The target was the ImmA/IrrE family metallo-endopeptidase from Streptococcus hyointestinalis.

Target sequence: MRKLKELSEEIKKLGITILYTDLPKSKGRHLDEDNLKVIFLDKSMDELTTINVLLHEFEHFKKEHRFNALASANYYYKLEAEAEKGRISYDIKHYTSSTPKEYWNTHQFLKHFNIDSRFEGYVDEEFKKLK

Starting binder sequence: SLQEEFIEVLRNMARDPRRAIERLKELEERNKDDPMRQEAIEIAIGLLKDVLRDPDDKDRVKLLQIIVITLLALVGGIPPAIKEELYEIVRNAN

Folding the sequences together gives this model.
Amino acid sequence: MRKLKELSEEIKKLGITILYTDLPKSKGRHLDEDNLKVIFLDKSMDELTTINVLLHEFEHFKKEHRFNALASANYYYKLEAEAEKGRISYDIKHYTSSTPKEYWNTHQFLKHFNIDSRFEGYVDEEFKKLK
Amino acid sequence: SLQEEFIEVLRNMARDPRRAIERLKELEERNKDDPMRQEAIEIAIGLLKDVLRDPDDKDRVKLLQIIVITLLALVGGIPPAIKEELYEIVRNAN
Repeated sequence: MRKLKELSEEIKKLGITILYTDLPKSKGRHLDEDNLKVIFLDKSMDELTTINVLLHEFEHFKKEHRFNALASANYYYKLEAEAEKGRISYDIKHYTSSTPKEYWNTHQFLKHFNIDSRFEGYVDEEFKKLK
Repeated sequence: SLQEEFIEVLRNMARDPRRAIERLKELEERNKDDPMRQEAIEIAIGLLKDVLRDPDDKDRVKLLQIIVITLLALVGGIPPAIKEELYEIVRNAN
């Protein structure tokens, strides 16, 4: 079990500023410009949601995702999927380390971690790799 | 242009954050059909309210820098000289 405070401090040590504000259109955003690295988080989320959104936005920095004016919707969709898989992989490590293999359940996992069903195949394959 | 209006807000926001908020609310209404711009404007408004709340905040310059980059990142095509001017204004804010 990993606390939001500990995750936030690890991210801040990398020079990333975390700011809580009202985000009417999203749960999180990232900004990487002119050596200023910021993650914005919507301040009305519960702790588990905040952790998962923070992990998602942090994946954009780890993968150096850049969104520009010429990017297509399909390119944006792919980058968002990559960031979400990174967050899901973190959740898989937590879940599989604390749950015996005979109880691993993909649909229960997706529901518990609020993961879109389009990632069912990814999660199935990751569980198979760990068995 | 829209670009010029954002730059004008950024030039004056350190001296008059309250007026900057008023101008950004007007710009938000004119950009309500662009979700990315609308959200960037809302972030800027929220940070300016924080600047108003604690004018002696040790992070004041950092917050103002974040506002500059947030608004300029979604407008595009800003000359580097203008961006440097805005950073200098923010760095020297009273």

All structures and outcomes here came from computational prediction, and none was measured in an assay.

## Mutant 1

With Glu42→Lys, Ile69→Val and Ala73→Phe, the binder's modelled interface was essentially unchanged, so the starting design remained the parent sequence. Lys42 still lay against target Pro24, and the smaller Val69 still reached target Leu31, Glu33 and Leu36. Phe73, like the alanine, found no lasting partner.

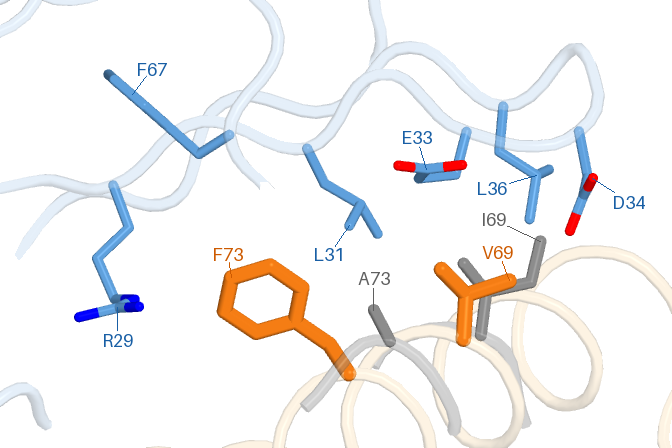
Ile69→Val and Ala73→Phe near target Leu31, Glu33 and Leu36, with old side chains gray, new ones orange and target residues blue. In every panel, a dashed line is a polar contact in that particular model; only those that persist from model to model count as bonds in the text.

## Mutant 2

Ala40→Ser and Ala73→Ser gave a better predicted binder, which became the parent sequence. Neither alanine had engaged the target. Ser40, in binder helix 3, hydrogen-bonded to target Arg29, and binder Ile43 now packed against that arginine too. Ser73 made no consistent contact, so the hydroxyl at 40 was the likelier, though untested, cause.

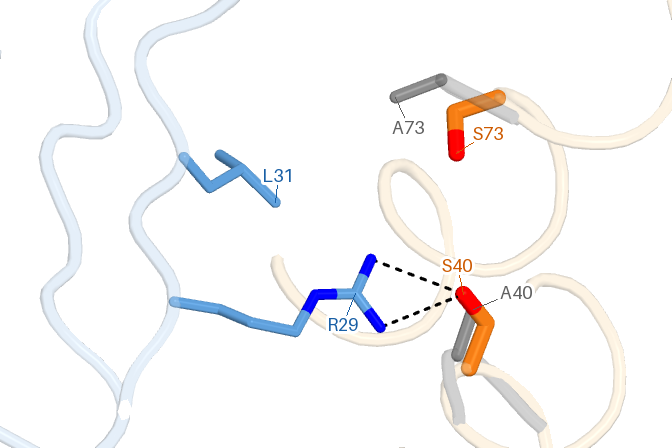
Ala40→Ser and Ala73→Ser with target Arg29 and Leu31.

## Mutant 3

The combination of Glu39→Tyr, Glu42→Lys and Ile66→Thr was strongly disfavored by the calculation and was dropped. No reliable complex emerged. Binder Glu39 had formed a salt bridge with target Arg29 and hydrogen bonds to Lys25 and Ser26, while binder Ile66 had covered target Val38 and Phe40. Losing either the carboxylate or the hydrophobic cover could have been responsible.

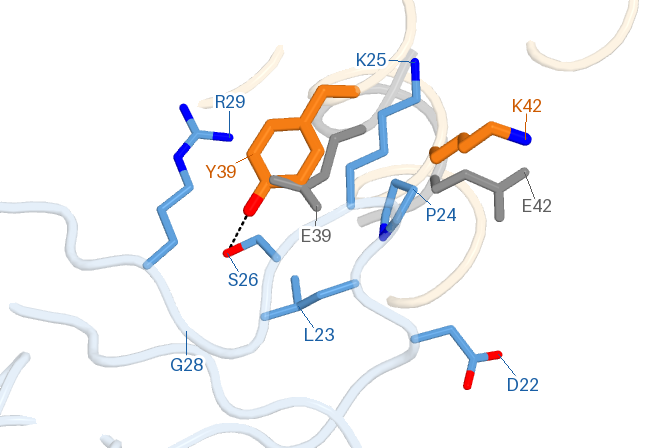
Glu39→Tyr and Glu42→Lys near target Pro24, Lys25, Ser26 and Arg29.

## Mutant 4

Glu42→Asn with Tyr87→Phe made little difference to predicted binding, and the parent sequence stayed. Asn42 traded packing on target Pro24 for a hydrogen bond to the Asp22 backbone. Phe87, in binder helix 5, rested against target Asp34 without the tyrosine's hydrogen bond, suggesting that the hydroxyl was dispensable.

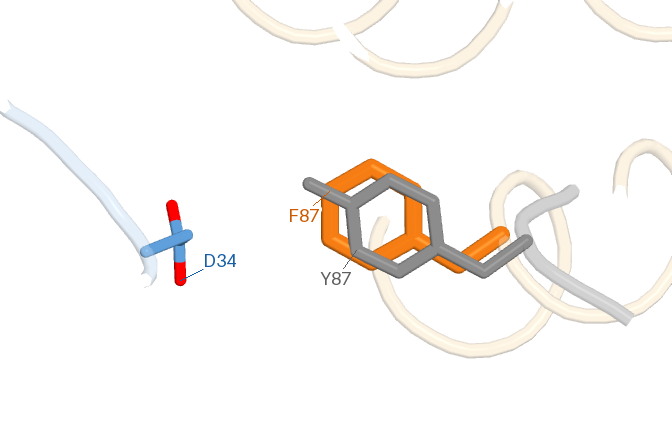
Tyr87→Phe beside target Asp34.

## Mutant 5

After Glu42→Lys, Ile69→Leu and Lys83→Phe, the modelled interface deteriorated sharply, and the mutant was discarded. The binder could not be placed with confidence. Lys42 had been tolerated earlier, which cast suspicion on the other replacements. Phenylalanine could not reproduce the salt bridges from binder Lys83 to target Glu33 and Asp34, and leucine may have fitted target Leu31 and Leu36 less well than a β-branched residue.

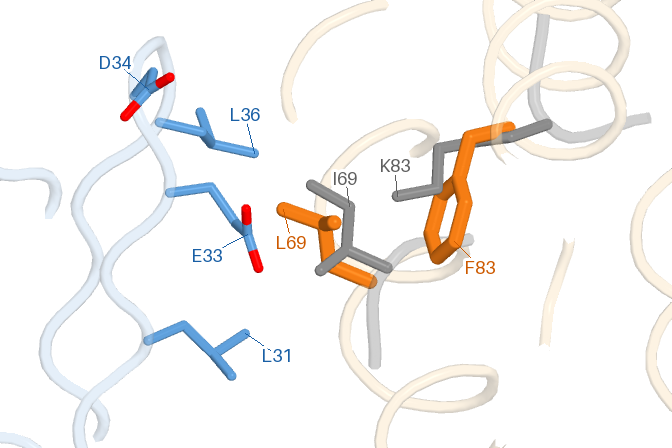
Ile69→Leu and Lys83→Phe near target Leu31, Glu33, Asp34 and Leu36.

## Mutant 6

Glu39→Asp, Glu42→Leu and Leu74→Val improved the modelled interface and were carried forward. The shorter Asp39 kept contact with target Leu23 and Ser26 but lost the salt bridge to Arg29, which instead hydrogen-bonded to the binder's Ser73 and Met36 backbone. Leu42 and Val74 only grazed the target. These contacts did not clearly explain the gain.

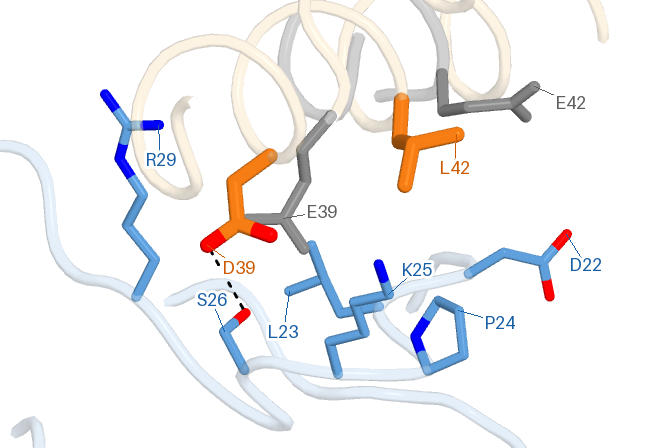
Glu39→Asp and Glu42→Leu near target Leu23, Pro24, Ser26 and Arg29.

## Mutant 7

The mutant carrying Leu42→Glu, Ile43→Val and Gly76→Pro was a far better predicted binder and became the parent sequence. Glu42 took up a role once held by Glu39, lying along the target's Leu23–Lys25 loop and hydrogen-bonding to Ser26 and the backbone of Lys25 and Ser26. A carboxylate is well suited to exposed backbone amides and a serine hydroxyl.

Val43 kept target Leu23 and Phe40 and added Arg29, while Pro76, in a binder loop, settled on target Ala69. Binder Glu28 gained a salt bridge to target Lys25, and binder Pro35 met target Ala73 and Tyr76. Helix 3 thus appeared to sit differently, though no single replacement could be credited.

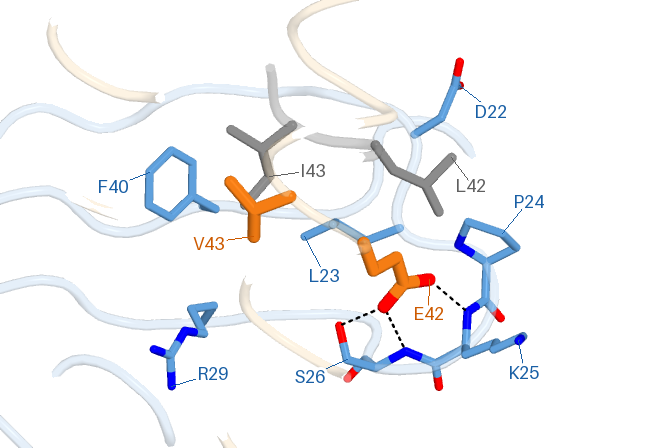
Leu42→Glu and Ile43→Val with target Leu23, Lys25, Ser26, Arg29 and Phe40.

## Mutant 8

The calculation was about indifferent to Glu42→Gln, Lys62→His and Ser73→Leu, which were not kept. Gln42 preserved the hydrogen bonds to target Ser26, so charge did not seem essential there. Binder position 62 remained peripheral. Leu73 retained the serine's packing on target Glu33 and its backbone bond to Ala69, and also reached Phe67.

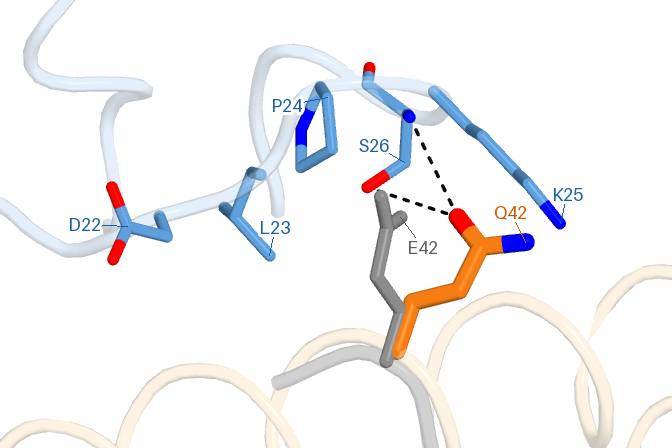
Glu42→Gln beside target Pro24, Lys25 and Ser26.

## Mutant 9

Leu47→Arg together with Ser73→Leu made a much poorer predicted binder, and the parent sequence stood. The model found no dependable binding position. Since Leu73 had just been tolerated, Arg47 was the probable cause. Binder Leu47 had sat against target Thr21, bonded to it through the backbone, and a long, charged side chain may not have fitted so close to that strand.

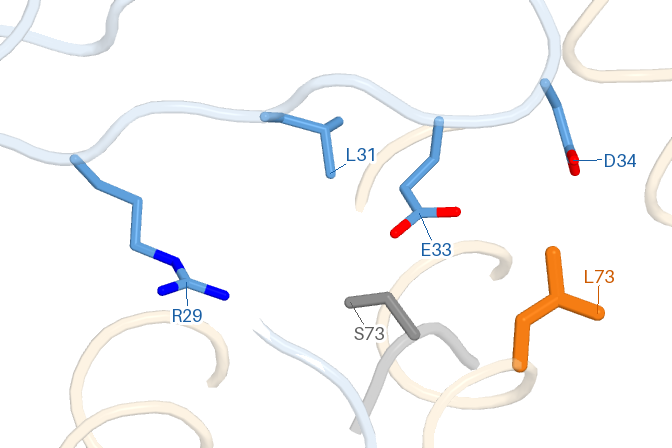
Ser73→Leu near target Leu31 and Glu33, with the mutant laid onto the earlier design's pose.

## Mutant 10

Under Met36→Lys and Glu42→Gln, the modelled interface deteriorated greatly, and both replacements were dropped. Binder Met36 had nestled among target Phe67, Ala71 and Tyr76, whereas Lys36 merely brushed Arg29. Gln42 lost its hold on the target loop, and the binder's Glu28 salt bridge and Pro35 contacts with target Ala73 and Tyr76 disappeared. Gln42 had been tolerated in mutant 8, so a charge in the hydrophobic patch was the likelier problem.

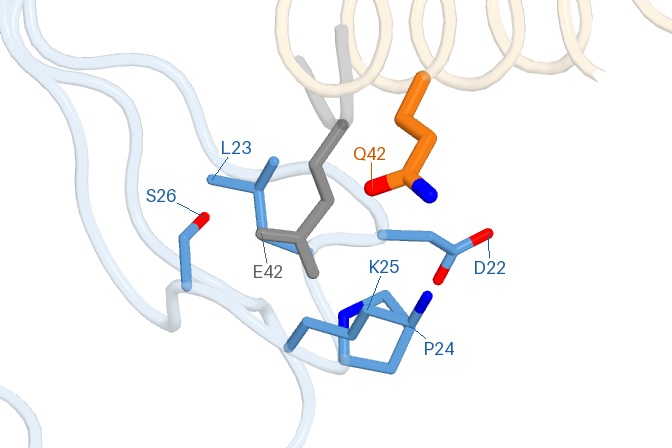
Glu42→Gln near target Asp22, Lys25 and Ser26.

## Mutant 11

Met36→Ala, Val43→Ala and Lys83→Arg left predicted binding roughly level, with no change of parent sequence. Ala36 still touched target Phe67 and Tyr76, and Arg83 maintained the salt bridge to target Asp34. Ala43 largely withdrew from target Leu23, Arg29 and Phe40, but new packing of binder Leu47 and Leu63 on target Leu19 may have compensated.

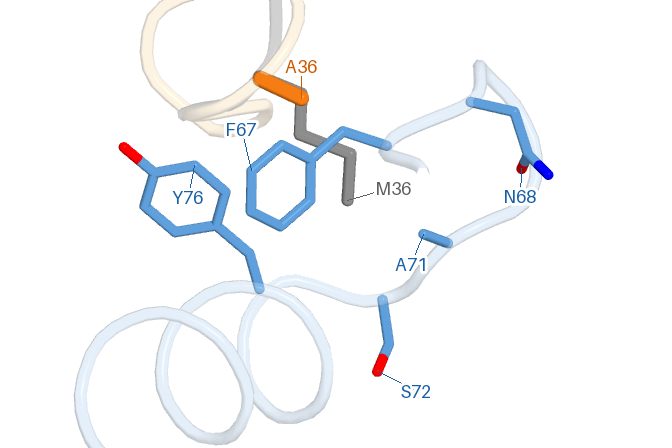
Met36→Ala near target Phe67, Ala71 and Tyr76.

## Mutant 12

Leu63→Val and Tyr87→His were neither favored nor disfavored by the calculation and were set aside. Val63 lost a marginal contact with target Leu19, and His87 lost the hydrogen bond to target Asp34. As in mutant 4, that bond appeared to matter little.

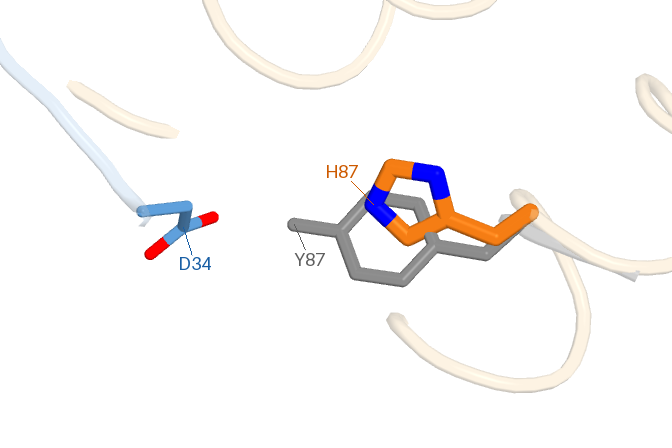
Tyr87→His beside target Asp34.

## Mutant 13

Asp39→Glu and Gly46→Leu were heavily disfavored by the calculation, so the parent sequence remained. The binder shifted, and Glu39 gave up the aspartate's hydrogen bond to target Tyr76 for its original contacts with Lys25, Ser26 and Arg29. Binder Pro35 left target Ala73 and Tyr76. Leu46 lacked the glycine's backbone bond to target Thr21. The longer acid may have competed with binder Glu42 for the loop, or the leucine may have pushed helix 3 away.

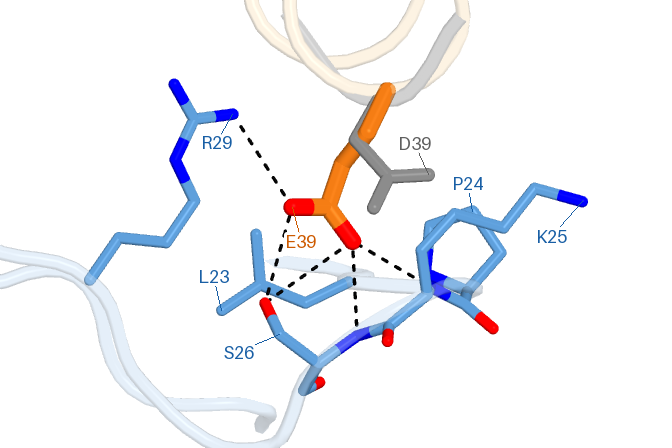
Asp39→Glu near target Lys25, Ser26 and Arg29, with the old binder laid onto the new pose.

## Mutant 14

With Asp39→Trp and Ser40→Ala, the design was a poorer predicted binder and was not retained. Trp39 still leaned on target Arg29 but made no hydrogen bond to Tyr76, and Ala40 could not supply the serine's bond to Arg29. Binder Pro35 also lost target Tyr77. Small polar groups seemed to suit this spot, although the two replacements were not separated.

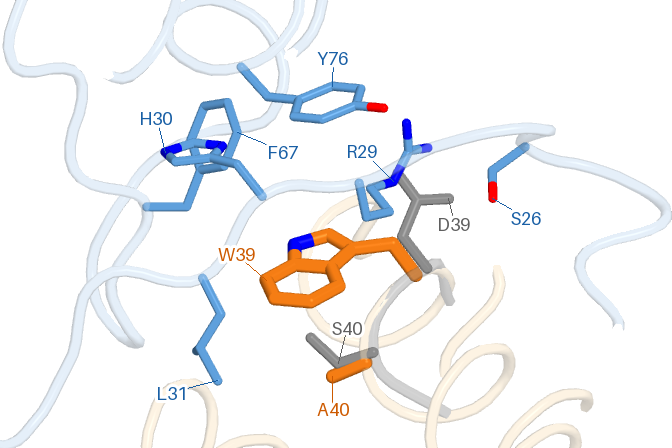
Asp39→Trp and Ser40→Ala near target Arg29 and Tyr76.

## Mutant 15

Glu28→Gln plus Glu42→Ala caused the modelled interface to deteriorate severely, and the mutant was abandoned. Gln28, in binder helix 2, lost the salt bridge to target Lys25, while Ala42 touched only target Pro24. The binder moved, pulling its Pro35 off target Ala73, Tyr76 and Tyr77. The two acids had probably helped hold helix 3 in place.

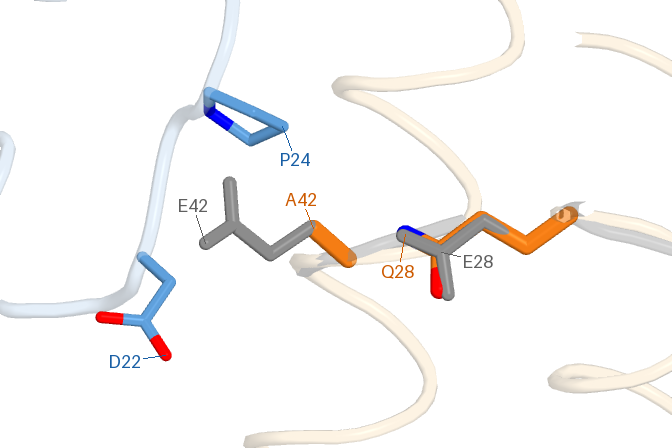
Glu42→Ala and Glu28→Gln with target Asp22 and Pro24, the old binder laid onto the new pose.

## Mutant 16

A far poorer predicted binder resulted from Glu42→Met and Arg53→Ala, and neither was kept. Met42 packed on target Pro24 but lacked the glutamate's hydrogen bonds. Ala53 removed a salt bridge to target Asp22, along with a possible repulsion from Lys43. The binder's Glu28 and Pro35 again lost contacts. Leu42 had been acceptable in mutant 6, so any need for a polar residue there apparently belonged to the later arrangement.

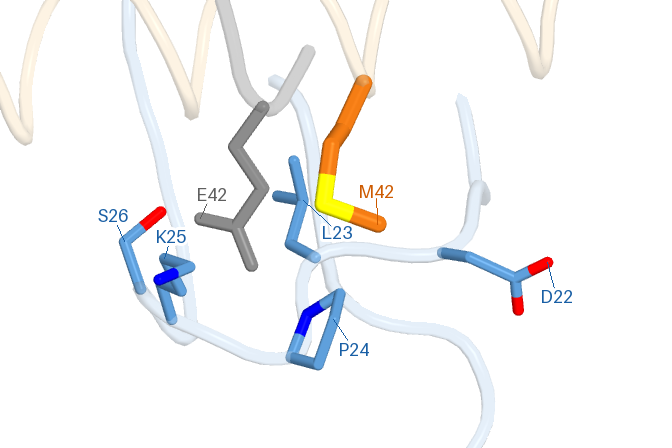
Glu42→Met beside target Pro24, Lys25 and Ser26.

## Mutant 17

Met36→Ile, Leu47→Ser and Thr70→Met had no appreciable effect on the modelled interface, leaving the parent sequence in place. Ile36 kept target Phe67 and Tyr76, consistent with a general preference for nonpolar residues there. Ser47 loosened the contact with target Thr21, while Met70 packed on target Leu31, which the threonine had only skimmed.

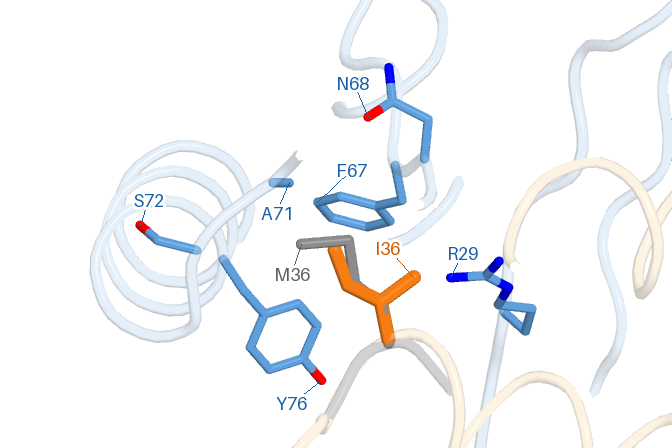
Met36→Ile near target Phe67, Ala71 and Tyr76.

## Final design and target preferences

Mutant 7 was the best overall, a far better predicted binder than the start, with a confidently modelled interface. It carried Glu39→Asp, Ala40→Ser, Ile43→Val, Ala73→Ser, Leu74→Val and Gly76→Pro.

Final sequence: SLQEEFIEVLRNMARDPRRAIERLKELEERNKDDPMRQDSIEVAIGLLKDVLRDPDDKDRVKLLQIIVITLLSVVPGIPPAIKEELYEIVRNAN

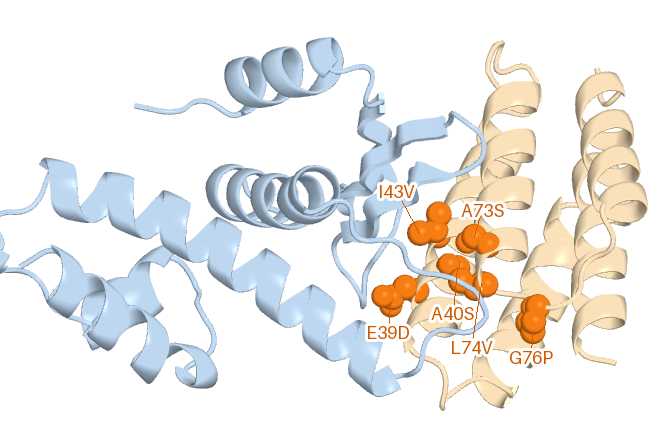
The final complex, with the target pale blue, the binder pale orange and side chains differing from the start as orange spheres.

The predictions favored an interface carried mainly by binder helix 3, though replacements were always tested in groups. At one end, Pro35 and a nonpolar residue at 36 covered the target's Phe67 and Tyr76 patch. Small polar residues at 39 and 40 served target Tyr76 and Arg29. Glutamate at 42, or in one mutant glutamine, held target Ser26, with binder Glu28 pairing with target Lys25. Further along, Gly46 and an uncharged residue at 47 lay close to target Thr21, and binder Asp50 and Arg53 paired with target Lys43 and Asp22.

Beyond that helix, the calculation favored designs with Ile66 on target Phe40, isoleucine or valine at 69 on target Leu31 and Leu36, Pro76 on target Ala69, and a positive residue at 83 facing target Asp34. Binder positions 62, 63, 73 and 87 were permissive. Changes to avoid, judging from the disfavored mutants, were a positive charge at 36 or 47, added bulk at 39 or 46, an aromatic residue at 83, and a nonpolar residue at 42 once that position held the target loop.